Client: My target is a DinB family protein from Actinomycetes: MTRPSEILGSVVAASEREQLETFLDYLRDAVVRKVRGVSEEDARRSPVPSGTNLGGLIKHLRWVELGGFAQQIGQIPAAELPTPPWTDADPEADLRLEPNEKLDDVIGAYQAECDRSREIAAQHSLDYAPRGSELTLRWVYLHLILETGRHAGHADILREMIDGSVGD

My starting design is a 68-residue minibinder: MDFTKEERKELRRIAHKMNPLQIARMAGADPAELERTFREIRAEFLAVLGEVDTDSPSELIAIAMHFL

Predicted structure:
Amino acid sequence: MTRPSEILGSVVAASEREQLETFLDYLRDAVVRKVRGVSEEDARRSPVPSGTNLGGLIKHLRWVELGGFAQQIGQIPAAELPTPPWTDADPEADLRLEPNEKLDDVIGAYQAECDRSREIAAQHSLDYAPRGSELTLRWVYLHLILETGRHAGHADILREMIDGSVGD
Amino acid sequence: MDFTKEERKELRRIAHKMNPLQIARMAGADPAELERTFREIRAEFLAVLGEVDTDSPSELIAIAMHFL
Repeated sequence: MTRPSEILGSVVAASEREQLETFLDYLRDAVVRKVRGVSEEDARRSPVPSGTNLGGLIKHLRWVELGGFAQQIGQIPAAELPTPPWTDADPEADLRLEPNEKLDDVIGAYQAECDRSREIAAQHSLDYAPRGSELTLRWVYLHLILETGRHAGHADILREMIDGSVGD
Repeated sequence: MDFTKEERKELRRIAHKMNPLQIARMAGADPAELERTFREIRAEFLAVLGEVDTDSPSELIAIAMHFL
């Protein structure tokens, strides 16, 4: 079993693609580790006025994955994708774990979307951009690493506030 | 730059429009309608941000993804 500290070190001299894949996978796993195992109540608790909580973060990250890989790179039609939860009246619906949603189901949906992201990314070079777009697969990796990393840090703090857990 | 809660909510509402616009382009939607929709979205961002230094759809998508 490879420790998190060994994962990133294993790619210090690897190809750019392997580095991007490994950094994003590291962060994907970090977010899941911090969210998994909390109660349904704790997943919805927020110590901040914005309402930011663990359940909302991982729900949101599924849609970030879908938007970057499935939609931008893969160009999958909306009719073939899950219906997004947001509307003009409720643009923050993806940041809120609803009462009828179970945390384990939301984690599973995130991981399934990450799997689809990997499949799509494997079909293209890092320089690929869909016709009519200048957003390359490389740029989407960098954006997802940035976005997932920021929210992993948020999850670290939220989890510590819930039960005192520290570390990645 | 910090935004109020209401500004962040509005920016997310606007940002959610960009991926659907790109998908419509790939599906062969009318170029004039795509351009009109792009300009409307850009104007909405401008109203909240005070400036938008691009006429590029790809750069506007990147701005939108920043707020999502």

How does it sit?

Consultant: The binder's first helix lies along the target's Trp86 to Leu95 loop and reaches Gln71, Gln72 and Gln75. Its third helix meets target Glu134, Leu135, Trp139 and His143. All structures and binding outcomes here are computed predictions, not measurements. Each trial edits the baseline, our best binder so far.

Client: Binder Lys9 and Arg12 contact the target's Pro91 loop, Asn19 its Gln71 and Gln72, and Met65 its Trp139 and His143. Does K9W/R12L/N19L/M65I reduce affinity?

Consultant: Yes, predicted affinity drops sharply, and no reliable pose emerges. Replacing polar contacts with hydrophobic groups may be responsible, but no edit is isolated.

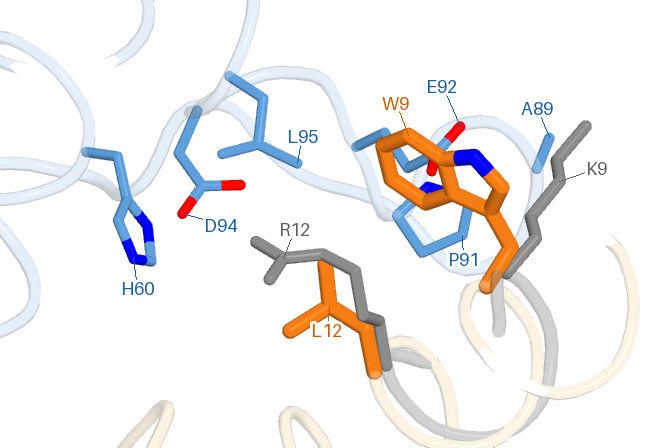
K9W/R12L overlaid on the earlier pose near target Pro91 and Asp94, with old side chains gray, new ones orange and target residues blue. In every panel, a dashed line is a polar contact in that particular model; a bond that most other predictions lack is treated as absent in the text.

Client: Binder Ser56, in a loop, grazes target Glu134. Before I order S56N, does it hurt binding?

Consultant: No, it is predicted to help, and joins the baseline. Asn56 hydrogen-bonds to Glu134, probably because its amide reaches farther than serine's hydroxyl.

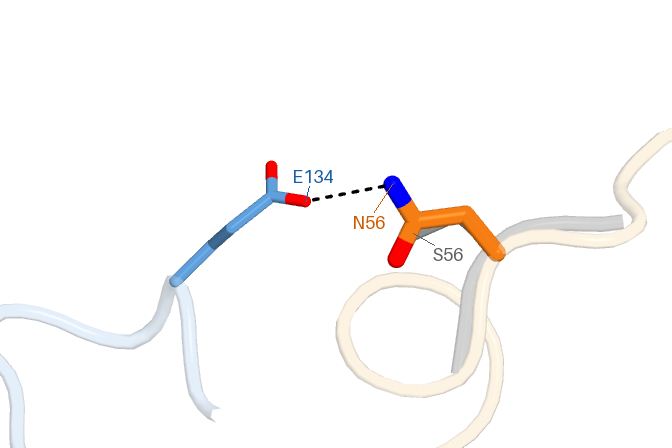
S56N beside target Glu134.

Client: The backbone of the binder's terminal Leu68 hydrogen-bonds to target His60. Does L68N improve or worsen binding?

Consultant: It worsens predicted binding. Asn68 only brushes His60, and binder Ile61 leaves target Gln72. Leucine may help position that backbone.

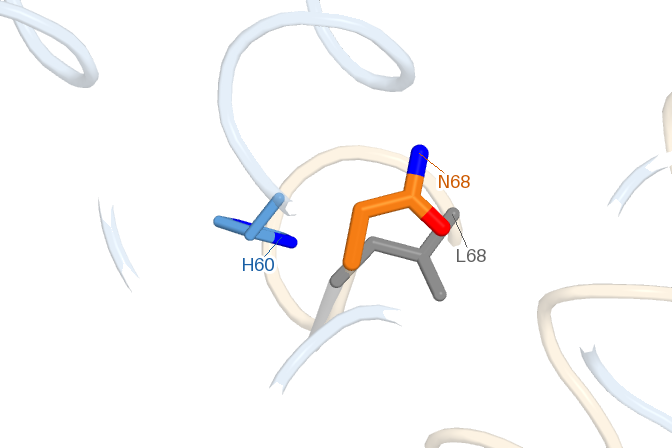
L68N beside target His60.

Client: Binder Asn56 bonds to target Glu134, while Met65 rests against target Trp139 and His143. If we make N56R/M65S, do we lose affinity?

Consultant: Yes, computed affinity falls. Arg56 makes a salt bridge to Glu134, but Ser65 hardly reaches the two rings, so lost packing may outweigh the charge pairing.

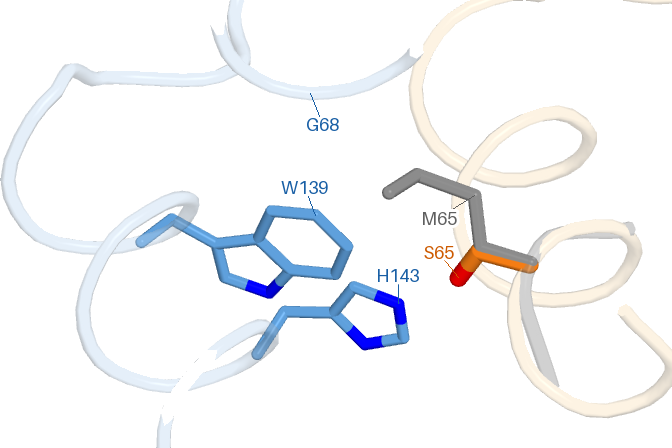
M65S beside target Trp139 and His143.

Client: Binder Arg13 touches target Asp88 and Pro91, Gln22 bonds to target Gly132's backbone, and Ala62 and Met65 meet target Trp139. Rank R13K/Q22S/A62M/M65S against the baseline.

Consultant: The baseline is predicted to bind far more strongly. Lys13 and Met62 keep their partners and Ser22 bonds to target Gln72, but Ser65 loses Trp139. Shortening Met65 is again a suspect.

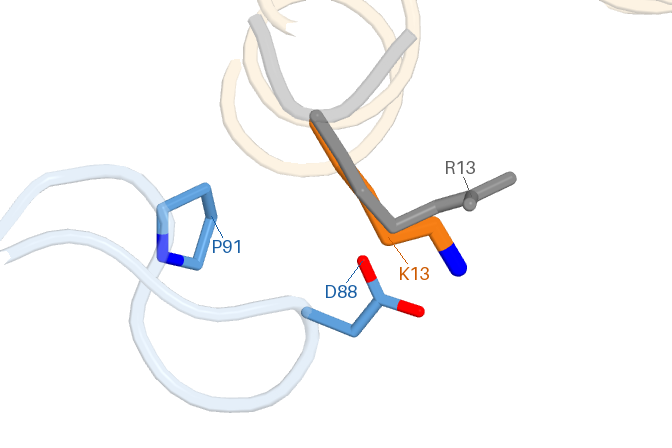
R13K beside target Asp88 and Pro91.

Client: Binder His16 lies against target Trp86 and Pro91, Asn19 and Ile23 against target Gln71, and Ala62 against target Trp139. Does H16Y/N19T/I23S/A62W reduce affinity?

Consultant: Yes, modelled affinity decreases greatly. Tyr16 trades Pro91 for a hydrogen bond to target Asp94, Thr19 and Ser23 largely disengage, and Trp62 keeps Trp139. The shorter side chains may leave the target's glutamines poorly engaged.

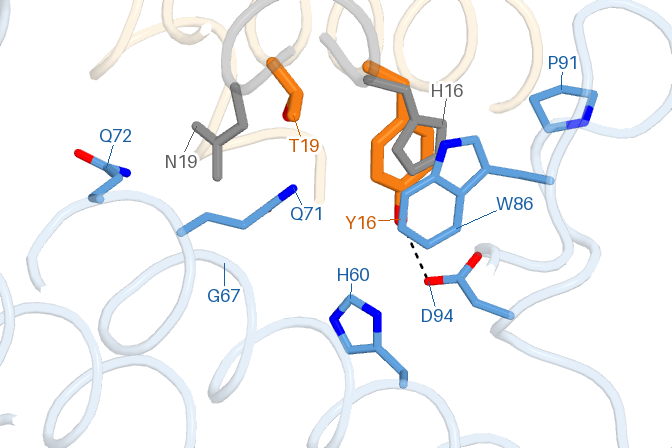
H16Y/N19T near target Gln71, Trp86, Pro91 and Asp94.

Client: Binder Ile23 contacts target Gln71 and Gln75, and Ile61 contacts target Gln72 and Leu135. Before I order I23L/I61M, does it hurt?

Consultant: No, predicted binding improves, and both edits carry forward. Leu23 keeps Gln71, Met61 keeps both partners, and binder Met26 gains target Pro130. Removing branching near the backbone may ease the fit, though either edit could be responsible.

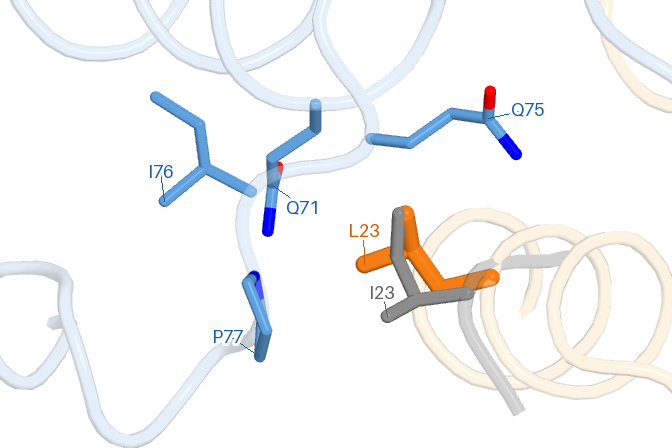
I23L near target Gln71 and Gln75.

Client: Binder Lys5, Arg12 and Ser58 bond to the target backbone at Pro49, Pro91 and Glu134, respectively, and Lys9 touches target Glu92. Does K5M/K9Y/R12I/S58R improve or worsen binding?

Consultant: It worsens predicted binding severely, leaving no dependable pose. Isoleucine cannot make Arg12's salt bridge to target Asp94, one plausible cause among several.

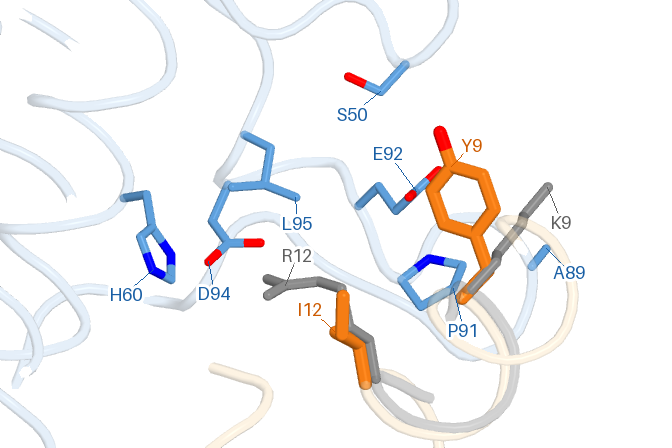
K9Y/R12I overlaid on the earlier pose near target Pro91, Glu92 and Asp94.

Client: Binder Lys9 lies against target Pro91 and Glu92, and Arg12 pairs with target Asp94. If we make K9R/R12K, do we lose affinity?

Consultant: No, predicted affinity is about the same, so the baseline stays. Arg9 adds a salt bridge to Glu92 and Lys12 keeps Asp94, although hydrogen bonds from binder positions 12 and 68 disappear. Retaining positive charge probably makes the swap tolerable.

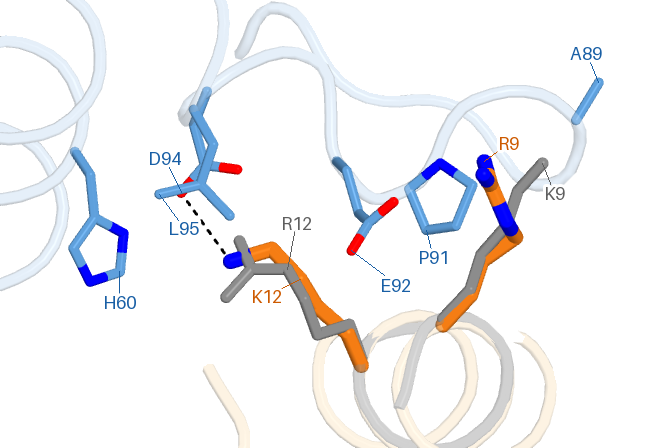
K9R/R12K near target Glu92 and Asp94.

Client: Binder Lys9 and His16 both touch target Pro91, with His16 also bonding to its backbone. Which binds more strongly, K9M/H16Q or the baseline?

Consultant: The baseline, by a wide predicted margin. Both replacements keep the old contacts, though binder Leu23 leaves target Gln71. The contacts don't explain so large a drop.

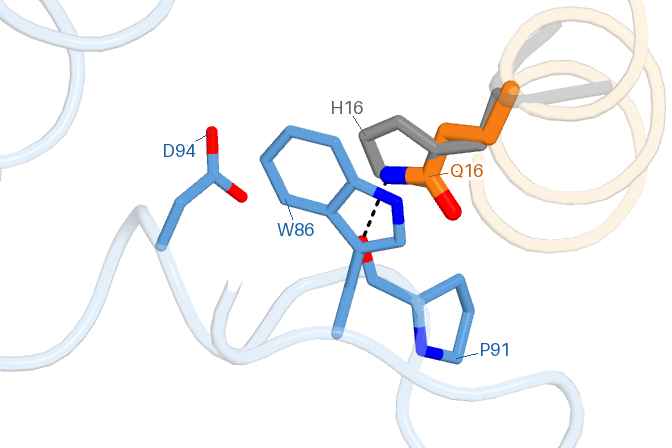
H16Q near target Trp86 and Pro91.

Client: Binder Arg13 meets target Asp88 and Pro91, Asn19 and Leu23 meet target Gln71, and Leu68 bonds to target His60. Does R13Y/N19H/L23M/L68F reduce affinity?

Consultant: Yes, a large decrease is expected. His19 still bonds to Gln71, but Met23 slips away, Phe68 loses the His60 bond, and neither Tyr13 nor binder His16 holds Pro91. Added bulk may shift the first helix.

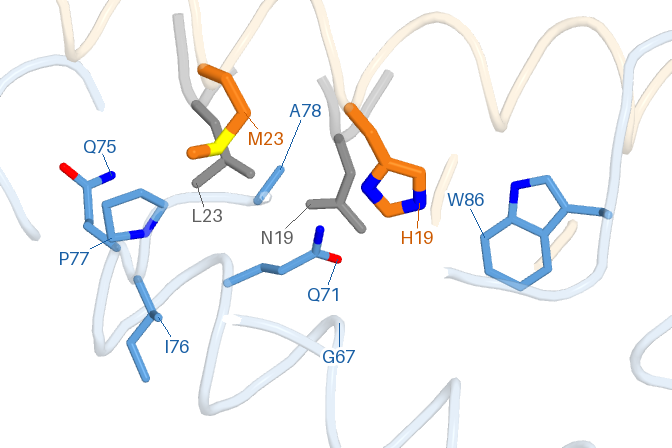
N19H/L23M near target Gln71, Ile76 and Pro77.

Client: Binder Arg12 pairs with target Asp94 and Arg13 touches target Asp88, while Lys17 and Arg25 skim target Asp88 and Gly132. Before I order R12K/R13M/K17R/R25Q, does it hurt?

Consultant: Yes, predicted binding suffers badly, although Lys12 keeps its salt bridge and Arg17 gains one with Asp88. Binder Asn19, Leu23 and Met26 each lose a contact. Removing Arg13's charge beside an acidic loop may also contribute.

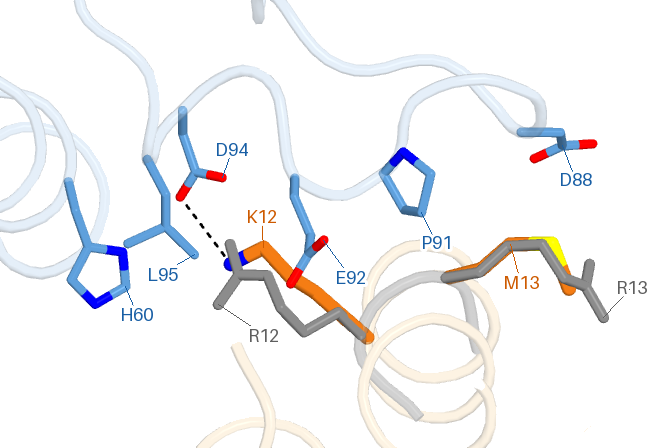
R12K/R13M near target Asp88, Pro91 and Asp94.

Client: Binder His16 sits against target Trp86 and Pro91, and Ala62 against target Trp139. Does H16W/A62W improve or worsen binding?

Consultant: It greatly worsens modelled binding. Both tryptophans keep those partners, but binder Met61 loses target Gln72 and Leu135. The large rings may prop the surfaces apart.

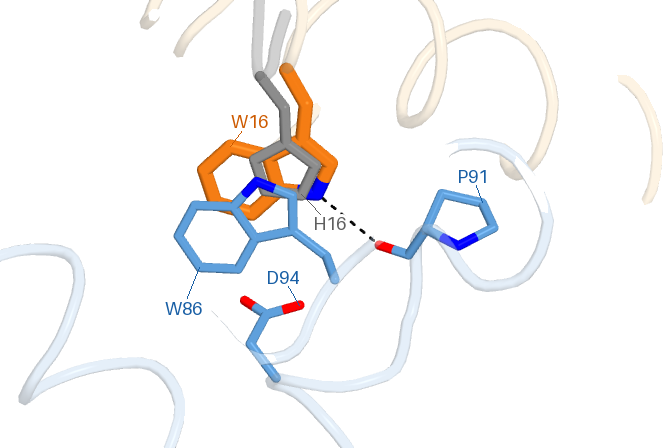
H16W near target Trp86, Pro91 and Asp94.

Client: Binder Asp2 and Pro20 make no lasting target contact, while Lys9 and Arg12 hold the target's Pro91 loop. If we make D2I/K9R/R12K/P20D, do we lose affinity?

Consultant: No, we gain predicted affinity, and this becomes the baseline. Arg9 bonds to target Ala89's backbone, and Lys12 pairs with target Asp94. Since K9R/R12K alone looks neutral, D2I, P20D or both seem to matter. Neither new residue engages the target, so contacts don't explain their effect.

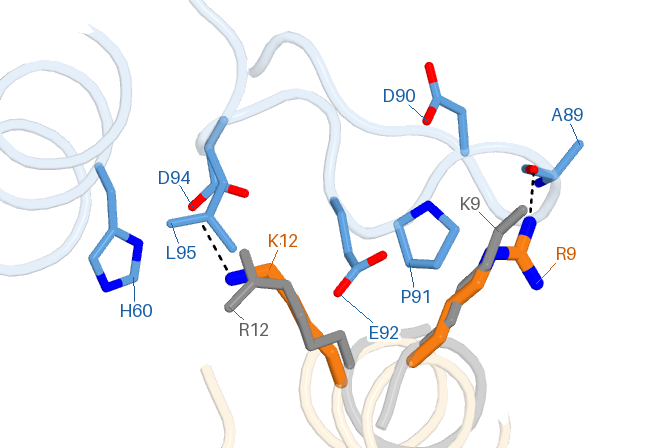
K9R/R12K near target Ala89, Glu92 and Asp94.

Client: Binder Arg13 now forms a salt bridge with target Asp88, and Ala62 still touches target Trp139. Rank R13I/A62W against the baseline.

Consultant: The baseline is predicted to be far stronger. Both replacements keep their packing, but the bridge disappears and binder His16 loses target Pro91. Lost charge, added bulk or both could be responsible.

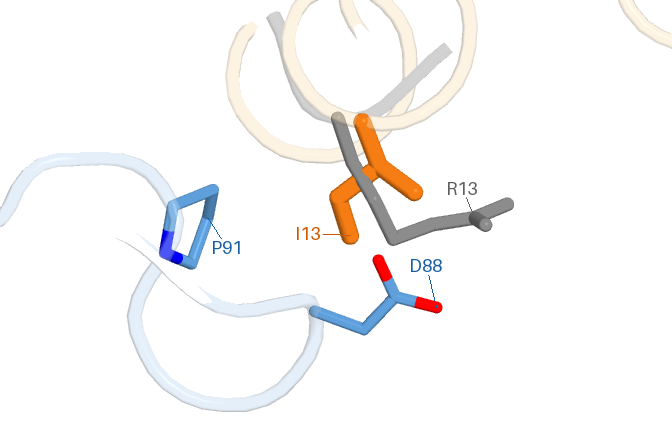
R13I beside target Asp88 and Pro91.

Client: Binder His16 and Ser58 bond to the target backbone at Pro91 and Glu134. Met65 covers target Trp139 and His143, and binder His66 grazes the latter. Does H16L/S58K/M65D/H66L reduce affinity?

Consultant: Yes, computed affinity falls steeply. Lys58 pairs with Glu134, but both backbone bonds vanish, as does binder Asn56's bond. Asp65 still touches the rings, where burying a charge is probably costly.

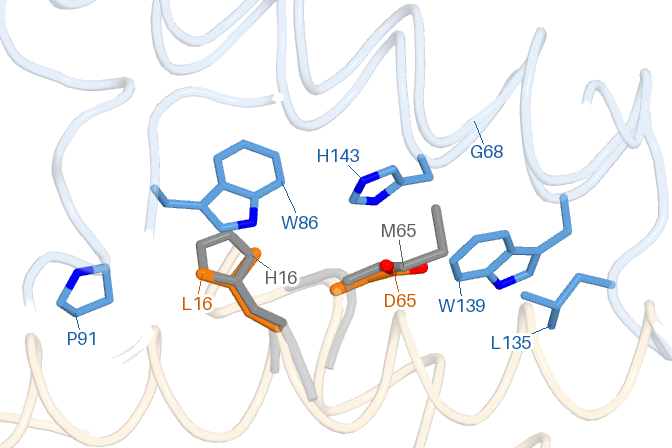
H16L/M65D near target Trp86, Pro91, Trp139 and His143.

Client: Which design comes out best overall?

Consultant: The one carrying D2I/K9R/R12K/P20D/I23L/S56N/I61M, which has a confidently modelled interface and is predicted to bind far better than the start: MIFTKEERRELKRIAHKMNDLQLARMAGADPAELERTFREIRAEFLAVLGEVDTDNPSELMAIAMHFL

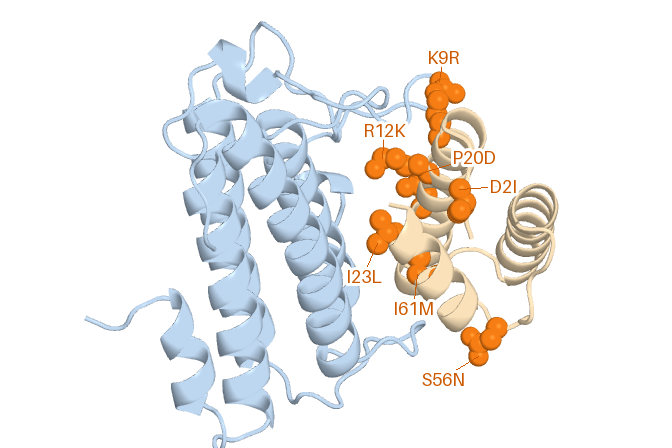
The final complex, with the target pale blue, the binder pale orange and side chains that differ from the start as orange spheres.

Client: So what does this target want from a binder?

Consultant: Along the binder's first helix, the predictions favor positive side chains at 9, 12 and 13 facing the target's acidic loop, histidine at 16 against target Trp86 and Pro91, and Asn19 and Leu23 beside target Gln71. Around the third helix, they favor compact hydrogen-bonding residues, Asn56 and Ser58, at target Glu134, followed by nonpolar Met61, Ala62 and Met65 across target Leu135, Trp139 and His143. Leucine is preferred to asparagine at the binder's end.

They disfavor designs that strip those positive charges, put large rings at 16 or 62, or place a short polar residue at 65. Most of that evidence comes from combined edits, so individual preferences remain inferences. Avoid judging an edit by a new salt bridge alone, since several variants gain one and are still predicted to bind worse.